User: The target is the maize protein translation factor SUI1 homolog: MSDLDIQIPTAFDPFAEANAGDSGAAAGSKDYVHVRIQQRNGRKSLTTVQGLKKEFSYSKILKDLKKEFCCNGTVVQDPELGQVIQLQGDQRKNVSNFLVQAGIVKKEHIKIHGF
The starting nanobody, numbered sequentially along its chain, is: QVQLQESGGGLVQAGGSLRLSCAASGRSISKAVMGWYRQAPGKEREFVATIDGDGSTNYADSVKGRFTISRDNAKNTVYLQMNSLKPEDTAVYYCAANENPYLSPGATSEKAWQYWGQGTQVTVSS

Co-folded model of the target and the binder:
């Protein structure tokens, strides 16, 4: 059984969510980890984490995130963005605190969207 | 601070074996990701092997099947068993560490590592 029963269809793209400053998305994306929320009609929210450095084990991070937050999650491959962690629910604060405390991302290099 | 000291290098004939040791001091490396790199004269330093705190390993293709990385957490030491040595294995071998347990054993960039040893020379004669 998959960790997320919800499939992300191509027409429902969590990375297409509008940011307040559309022009800035490309200018810092490689230096920043982006934590986003996707509100879905009739379903729990989906938190995405994009931009973690390649040197980290995404599966090990995801395992501990799921354990710590008691939520479902998966890693998806995106042709442009690389690996993206998806967590069920609004985990933006929880995952951001985790990544900083674990030394995976500096606080100044994480951007939380959708507040 | 973690300090790393390699030992066990030396001169060996082709086809022979050596075991390198990397003793860590300052802090326990039981949860650290550990690695071996090597640098031949006139060449860039290249990845050899990694081992994480869970025992998962990664090897460069050129050493797969011949080299084995291992750890002994009670001795705070990492080993590189080198078998079937070839003259092309001649290099200074360096131990490296990163204390973050989330570093991937597949991380091969030199910039991923927090601490480096001084190196130990391995020379394989024909």
């Amino acid at each position: 059984m998959s960790d997320l029963d919800i499939q992300i269809p191509t027409a429902f793209d969590p990375f297409a969510e509008a940011n307040a400053g559309d022009s800035g998305a490309a200018a810092g994306s490689k230096d920043y980890v982006h934590v986003r929320i996707q509100q879905r009609n009739g379903r729990k929210s989906l938190t995405t984490v994009q931009g973690l450095k390649k040197e980290f084990s995404y599966s090990k991070i995801l395992k501990d995130l799921k354990k710590e937050f008691c939520c479902n999650g998966t890693v998806v491959q995106d042709p442009e963005l690389g690996q993206v962690i998806q967590l069920q629910g609004d985990q933006r604060k929880n995952v951001s605190n985790f990544l900083v405390q674990a030394g995976i991302v500096k606080k100044e290099h994480i951007k939380i969207h959708g507040f | 601070q973690v300090q790393l000291q390699e030992s066990g290098g030396g001169l060996v004939q082709a086809g022979g074996s050596l075991r390198l040791s990397c003793a860590a001091s300052g802090r326990s490396i039981s949860k650290a990701v550990m690695g071996w790199y090597r640098q031949a004269p006139g060449k860039e330093r290249e990845f050899v092997a990694t081992i994480d705190g869970d025992g998962s390993t990664n090897y460069a293709d050129s050493v797969k099947g011949r080299f084995t990385i291992s750890r002994d957490n009670a001795k705070n030491t990492v080993y590189l068993q080198m078998n079937s040595l070839k003259p092309e294995d001649t290099a200074v071998y360096y131990c490296a560490a990163n204390e973050n347990p989330y570093l991937s054993p597949g991380a091969t960039s030199e910039k991923a590592w927090q601490y480096w040893g001084q190196g130990t020379q391995v020379t394989v004669s024909s």

Advisor: All structures and binding outcomes here are computed predictions, not measurements.

User: The first candidate is A107S, in the binder's CDR3 loop. What happens?

Advisor: Ala107 rests against Glu55, in a target loop. The swap comes out behind the starting design in the prediction. Serine adds a hydroxyl but makes the same contact, so the contacts don't explain the drop.

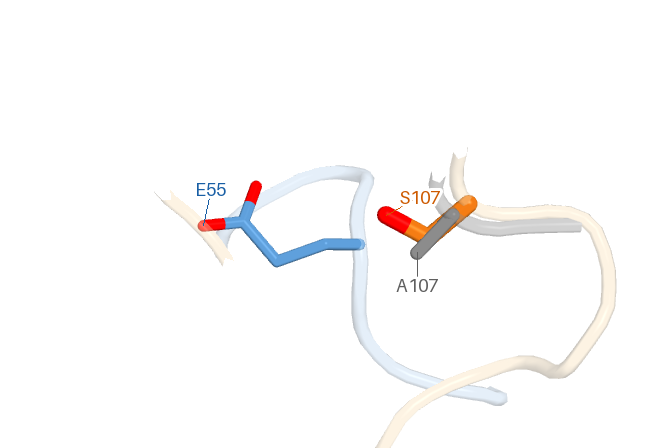
A107S beside target Glu55, with the old side chain gray, the new one orange and the target blue. Here and below, any dashes link polar atoms that lie close in one sampled model; the text follows the consensus of the predictions, so the two can differ.

User: What about K111R/Q114N?

Advisor: Neither CDR3 residue has a steady target contact. The prediction puts this pair behind the start. The replacements also stay clear of the target, while binder Ser109 gains a contact with target Glu55. No cause is evident.

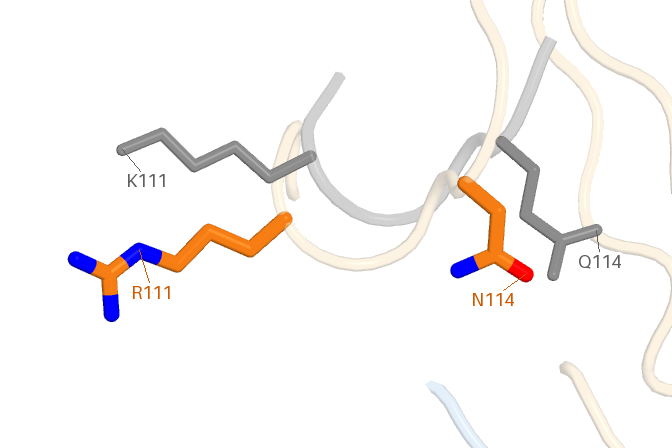
K111R/Q114N, with no target residue near enough to draw.

User: And L103F/S104K?

Advisor: Binder Leu103 touches target Glu55. Binder Ser104 forms a backbone-to-backbone hydrogen bond with that glutamate and lies against target Phe56 and Ser57. This candidate comes out about level, so the start stays. Both replacements keep those contacts, as suits a bond that needs no particular side chain. Elsewhere, binder Thr108 replaces Ala107 against Glu55, and binder Asp52 loses its salt bridge to target Lys60.

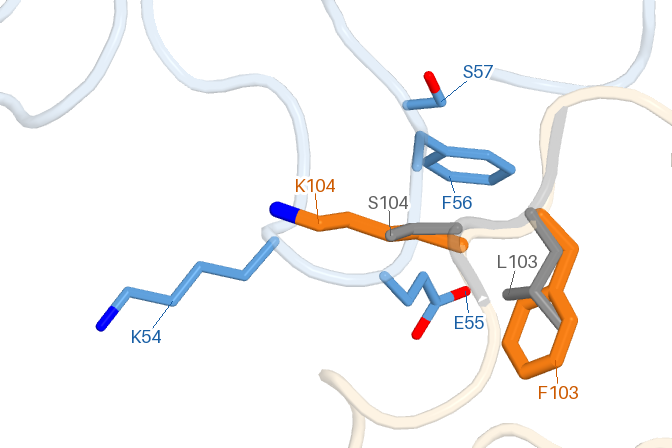
L103F/S104K with target Lys54, Glu55, Phe56 and Ser57.

User: How does P101K/Y102F/S104N/A107N fare?

Advisor: Binder Pro101 hydrogen-bonds through its backbone to target Lys60. Binder Tyr102 nestles among target Lys60, Ile61, Asp64, Phe98, Ala102 and Ile104, hydrogen-bonding to Asp64 and, backbone to backbone, to Ser57. The other two positions touch target Glu55. The combination falls behind the start. Lys101 gains a salt bridge to Asp64, but Phe102 lacks the hydroxyl to bond with that residue, and both asparagines still touch Glu55. The lost bond may matter, though four simultaneous swaps leave that uncertain.

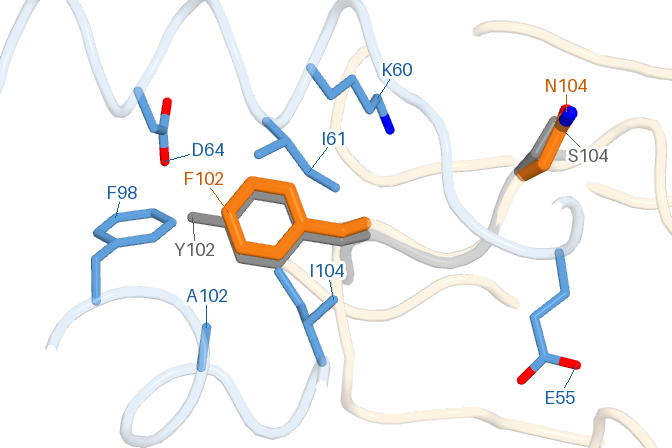
Y102F/S104N with target Glu55, Lys60, Ile61, Asp64, Phe98, Ala102 and Ile104.

User: What does A112L do?

Advisor: Ala112, in CDR3, also touches target Glu55. Leucine comes out ahead in the prediction, making this the best design so far. It touches the same residue, and its larger nonpolar side chain may fit more snugly against the glutamate's carbon stem.

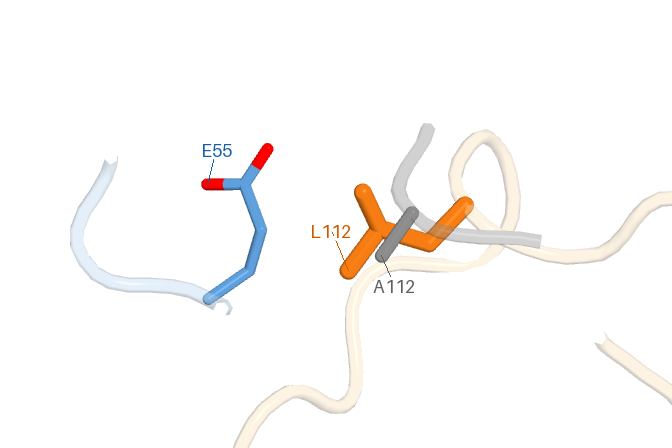
A112L beside target Glu55.

User: With Leu112 carried forward, what about A32W/G106D/A107S/T108N?

Advisor: Of these binder residues, only Ala107 steadily touches the target, at Glu55. The candidate lands behind the best design so far. Ser107 keeps that contact, the others gain none, and binder Pro101 loses its bond to target Lys60. Replacing flexible Gly106 might disturb CDR3, but its effect isn't isolated.

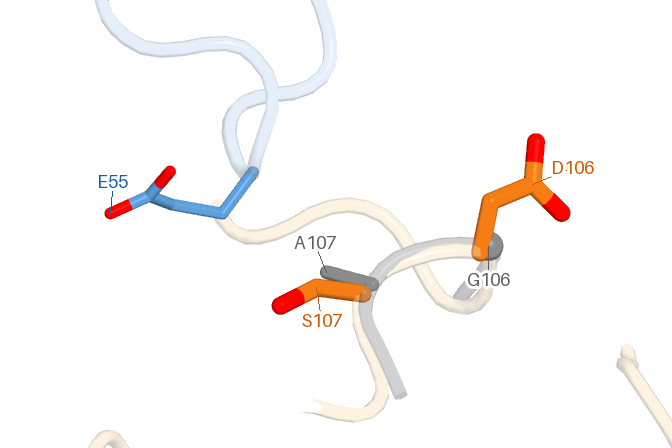
G106D/A107S with target Glu55.

User: And Y102D/L103T/S104N/A107N?

Advisor: Binder Tyr102 occupies the largely helical patch around target Ile61 and Phe98, while the other three contact target Glu55. This set comes out far behind in the prediction. The binder can no longer be placed reliably, so its new contacts are unknown. Trading an aromatic ring for a small charged group on a partly nonpolar surface is a plausible contributor.

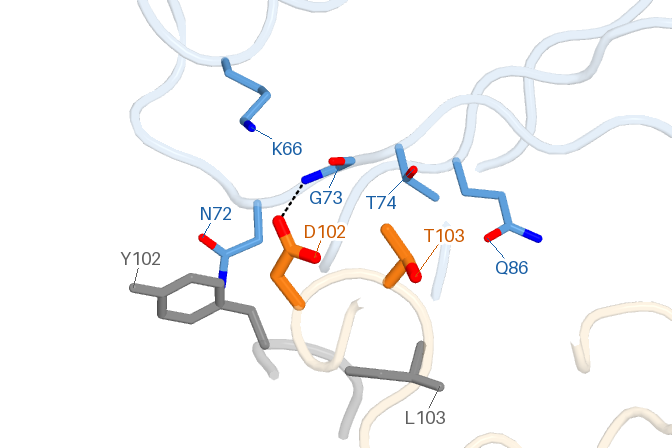
Y102D/L103T, with the old binder overlaid on the new pose, near target Lys66, Asn72, Gly73, Thr74 and Gln86.

User: What about A107S alone, now alongside Leu112?

Advisor: Binder Ala107 still leans on target Glu55. The swap finishes far behind the best design so far. Serine keeps the contact and even adds a hydrogen bond to the Glu55 backbone, leaving the result unexplained. An extra bond does not guarantee better predicted binding.

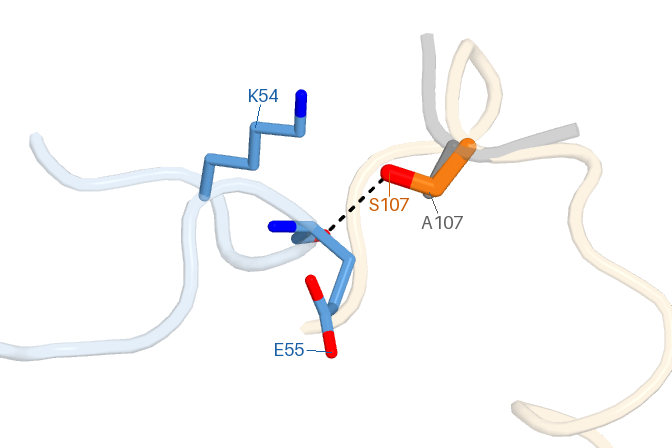
A107S with target Lys54 and Glu55.

User: How about Y102F/S104N?

Advisor: Binder Tyr102 bonds to target Asp64 from its patch, and binder Ser104 contacts target Glu55 and Ser57. The prediction places the pair behind. Phe102 preserves the ring's packing, and Asn104 adds hydrogen bonds to the backbone of target Lys54, Glu55 and Phe56. However, the Asp64 bond disappears, as does binder Pro101's bond to target Lys60. Those losses may outweigh the gains, though neither swap is tested alone.

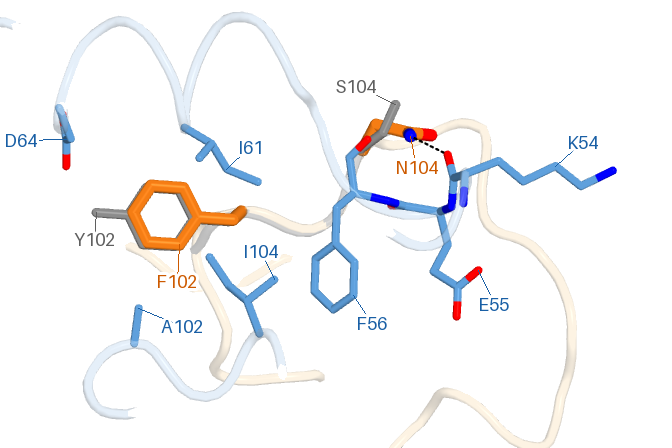
Y102F/S104N with target Lys54, Glu55, Phe56, Ile61, Asp64, Ala102 and Ile104.

User: What happens with S109D/L112A?

Advisor: Binder Ser109 has no steady target partner, while Leu112 rests on target Glu55. This candidate comes out behind. Ala112 only grazes the glutamate, Asp109 gains no contact, and binder Asp54 and Pro101 lose their bonds to target Lys60. That fits a benefit from leucine's bulk, although a new negative charge near Glu55 could also hurt.

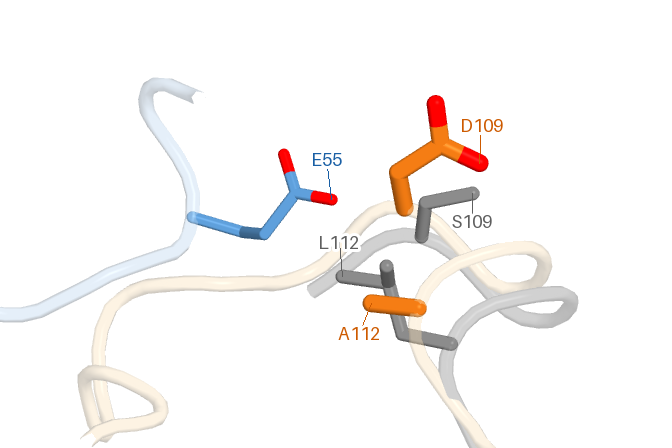
S109D/L112A with target Glu55.

User: And P105T/A107S?

Advisor: Binder Pro105 makes no lasting target contact, and Ala107 touches target Glu55. Together the swaps edge slightly ahead in the prediction, and both join the best design so far. Ser107 touches Glu55 and bonds to its backbone, while Thr105 has no steady partner. Since A107S alone makes that bond yet falls far behind on the same design, P105T makes the difference here. Removing a rigid proline may let the loop accommodate the serine.

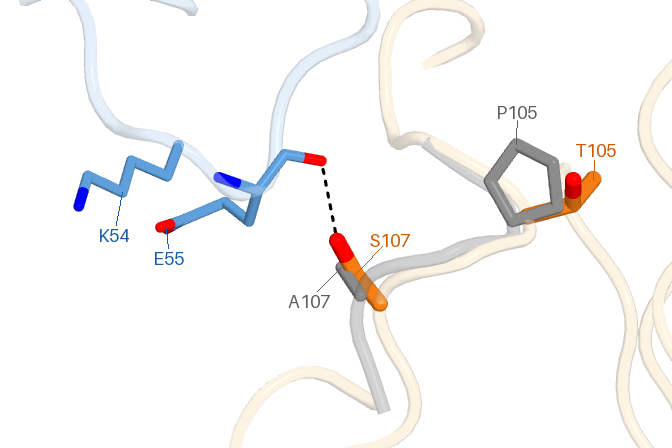
P105T/A107S with target Lys54 and Glu55.

User: From there, what does E99P/E110P do?

Advisor: Neither CDR3 glutamate steadily contacts the target. The prediction is essentially unchanged, and the pair is not kept. The prolines make no steady contacts either. Binder Ser104 picks up target Phe56 while binder Asp52 loses its salt bridge to target Lys60, changes that may offset each other.

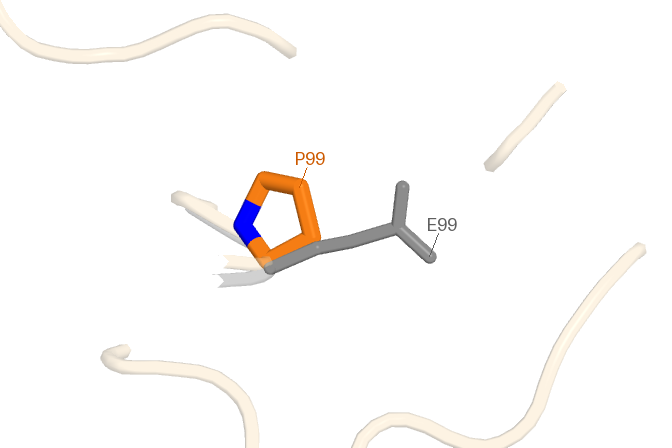
E99P, with no target residue close enough to show.

User: What about A32D/G55R/E110P/W113Y?

Advisor: The binder's Ala32 in CDR1, Gly55 in CDR2, and Glu110 and Trp113 in CDR3 all lack steady target contacts. This candidate comes out slightly ahead and becomes the best design so far. The replacements add no contacts to explain it. Loop shape or charge might contribute, but no single swap can take the credit.

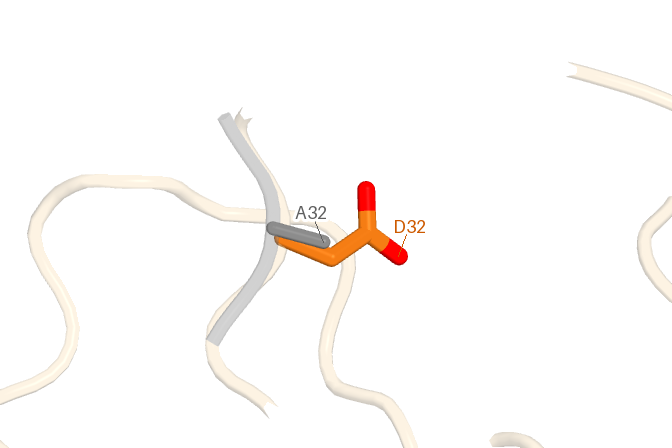
A32D, with no target residue within drawing range.

User: With those carried forward, how does P101Y/Y102L/S104D/L112N fare?

Advisor: Binder Pro101 bonds through its backbone to target Lys60, and binder Tyr102 fills the patch around target Ile61 and Phe98 while bonding to Asp64. Binder Ser104 and Leu112 both contact target Glu55. The candidate comes out far behind the best design so far in the prediction. Its placement on the target is too uncertain to assign new contacts. Losing the ring and hydroxyl at position 102, or putting an aspartate beside acidic Glu55, could contribute, but neither effect is isolated.

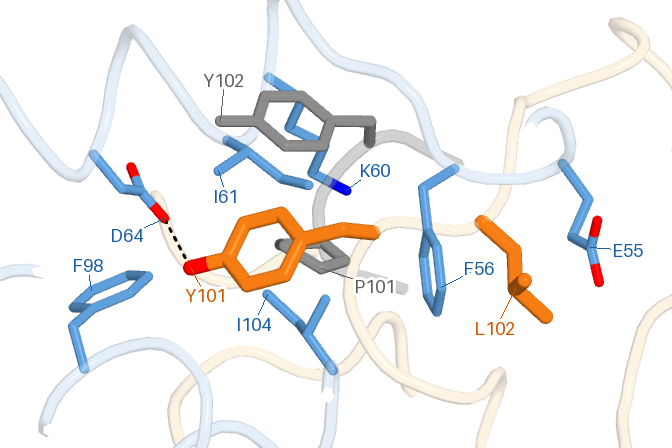
P101Y/Y102L, with the old binder overlaid on the new pose, near target Glu55, Phe56, Lys60, Ile61, Asp64, Phe98 and Ile104.

User: Which design is best overall?

Advisor: The one carrying A32D/G55R/P105T/A107S/E110P/A112L/W113Y comes out far ahead of the start in the prediction, with a confidently modelled interface. Its sequence is: QVQLQESGGGLVQAGGSLRLSCAASGRSISKDVMGWYRQAPGKEREFVATIDGDRSTNYADSVKGRFTISRDNAKNTVYLQMNSLKPEDTAVYYCAANENPYLSTGSTSPKLYQYWGQGTQVTVSS

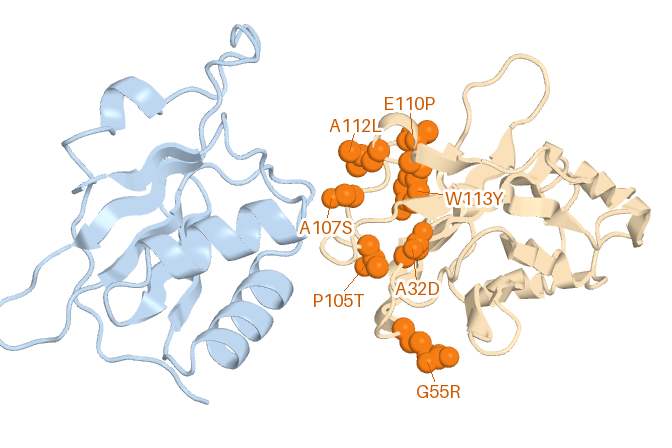
The whole final complex, with the target pale blue, the binder pale orange and side chains that differ from the start as orange spheres.

User: What does this target want from a binder?

Advisor: The predictions favor a CDR3 anchored by tyrosine at binder position 102, its ring against target Ile61, Phe98 and their neighbors, and its hydroxyl reaching target Asp64. Every candidate replacing it falls behind, far behind when the ring is gone, though all carry other swaps.

In the best design, target Lys60 meets the binder's acidic Asp52 and Asp54 and the backbone of Pro101, while binder Asn100 bonds to the backbone of target Ala102 and Gly103. Binder positions 103, 104, 107 and 112 gather around target Glu55. Positions 103 and 104 appear to tolerate some variation, with 104 bonding through its backbone. The predictions favor bulky, nonpolar leucine over alanine at 112, and serine at 107 only alongside Thr105.

They argue against giving up the tyrosine, disturbing several bonds to Lys60 at once, or assuming that an added hydrogen bond helps regardless of the surrounding loop.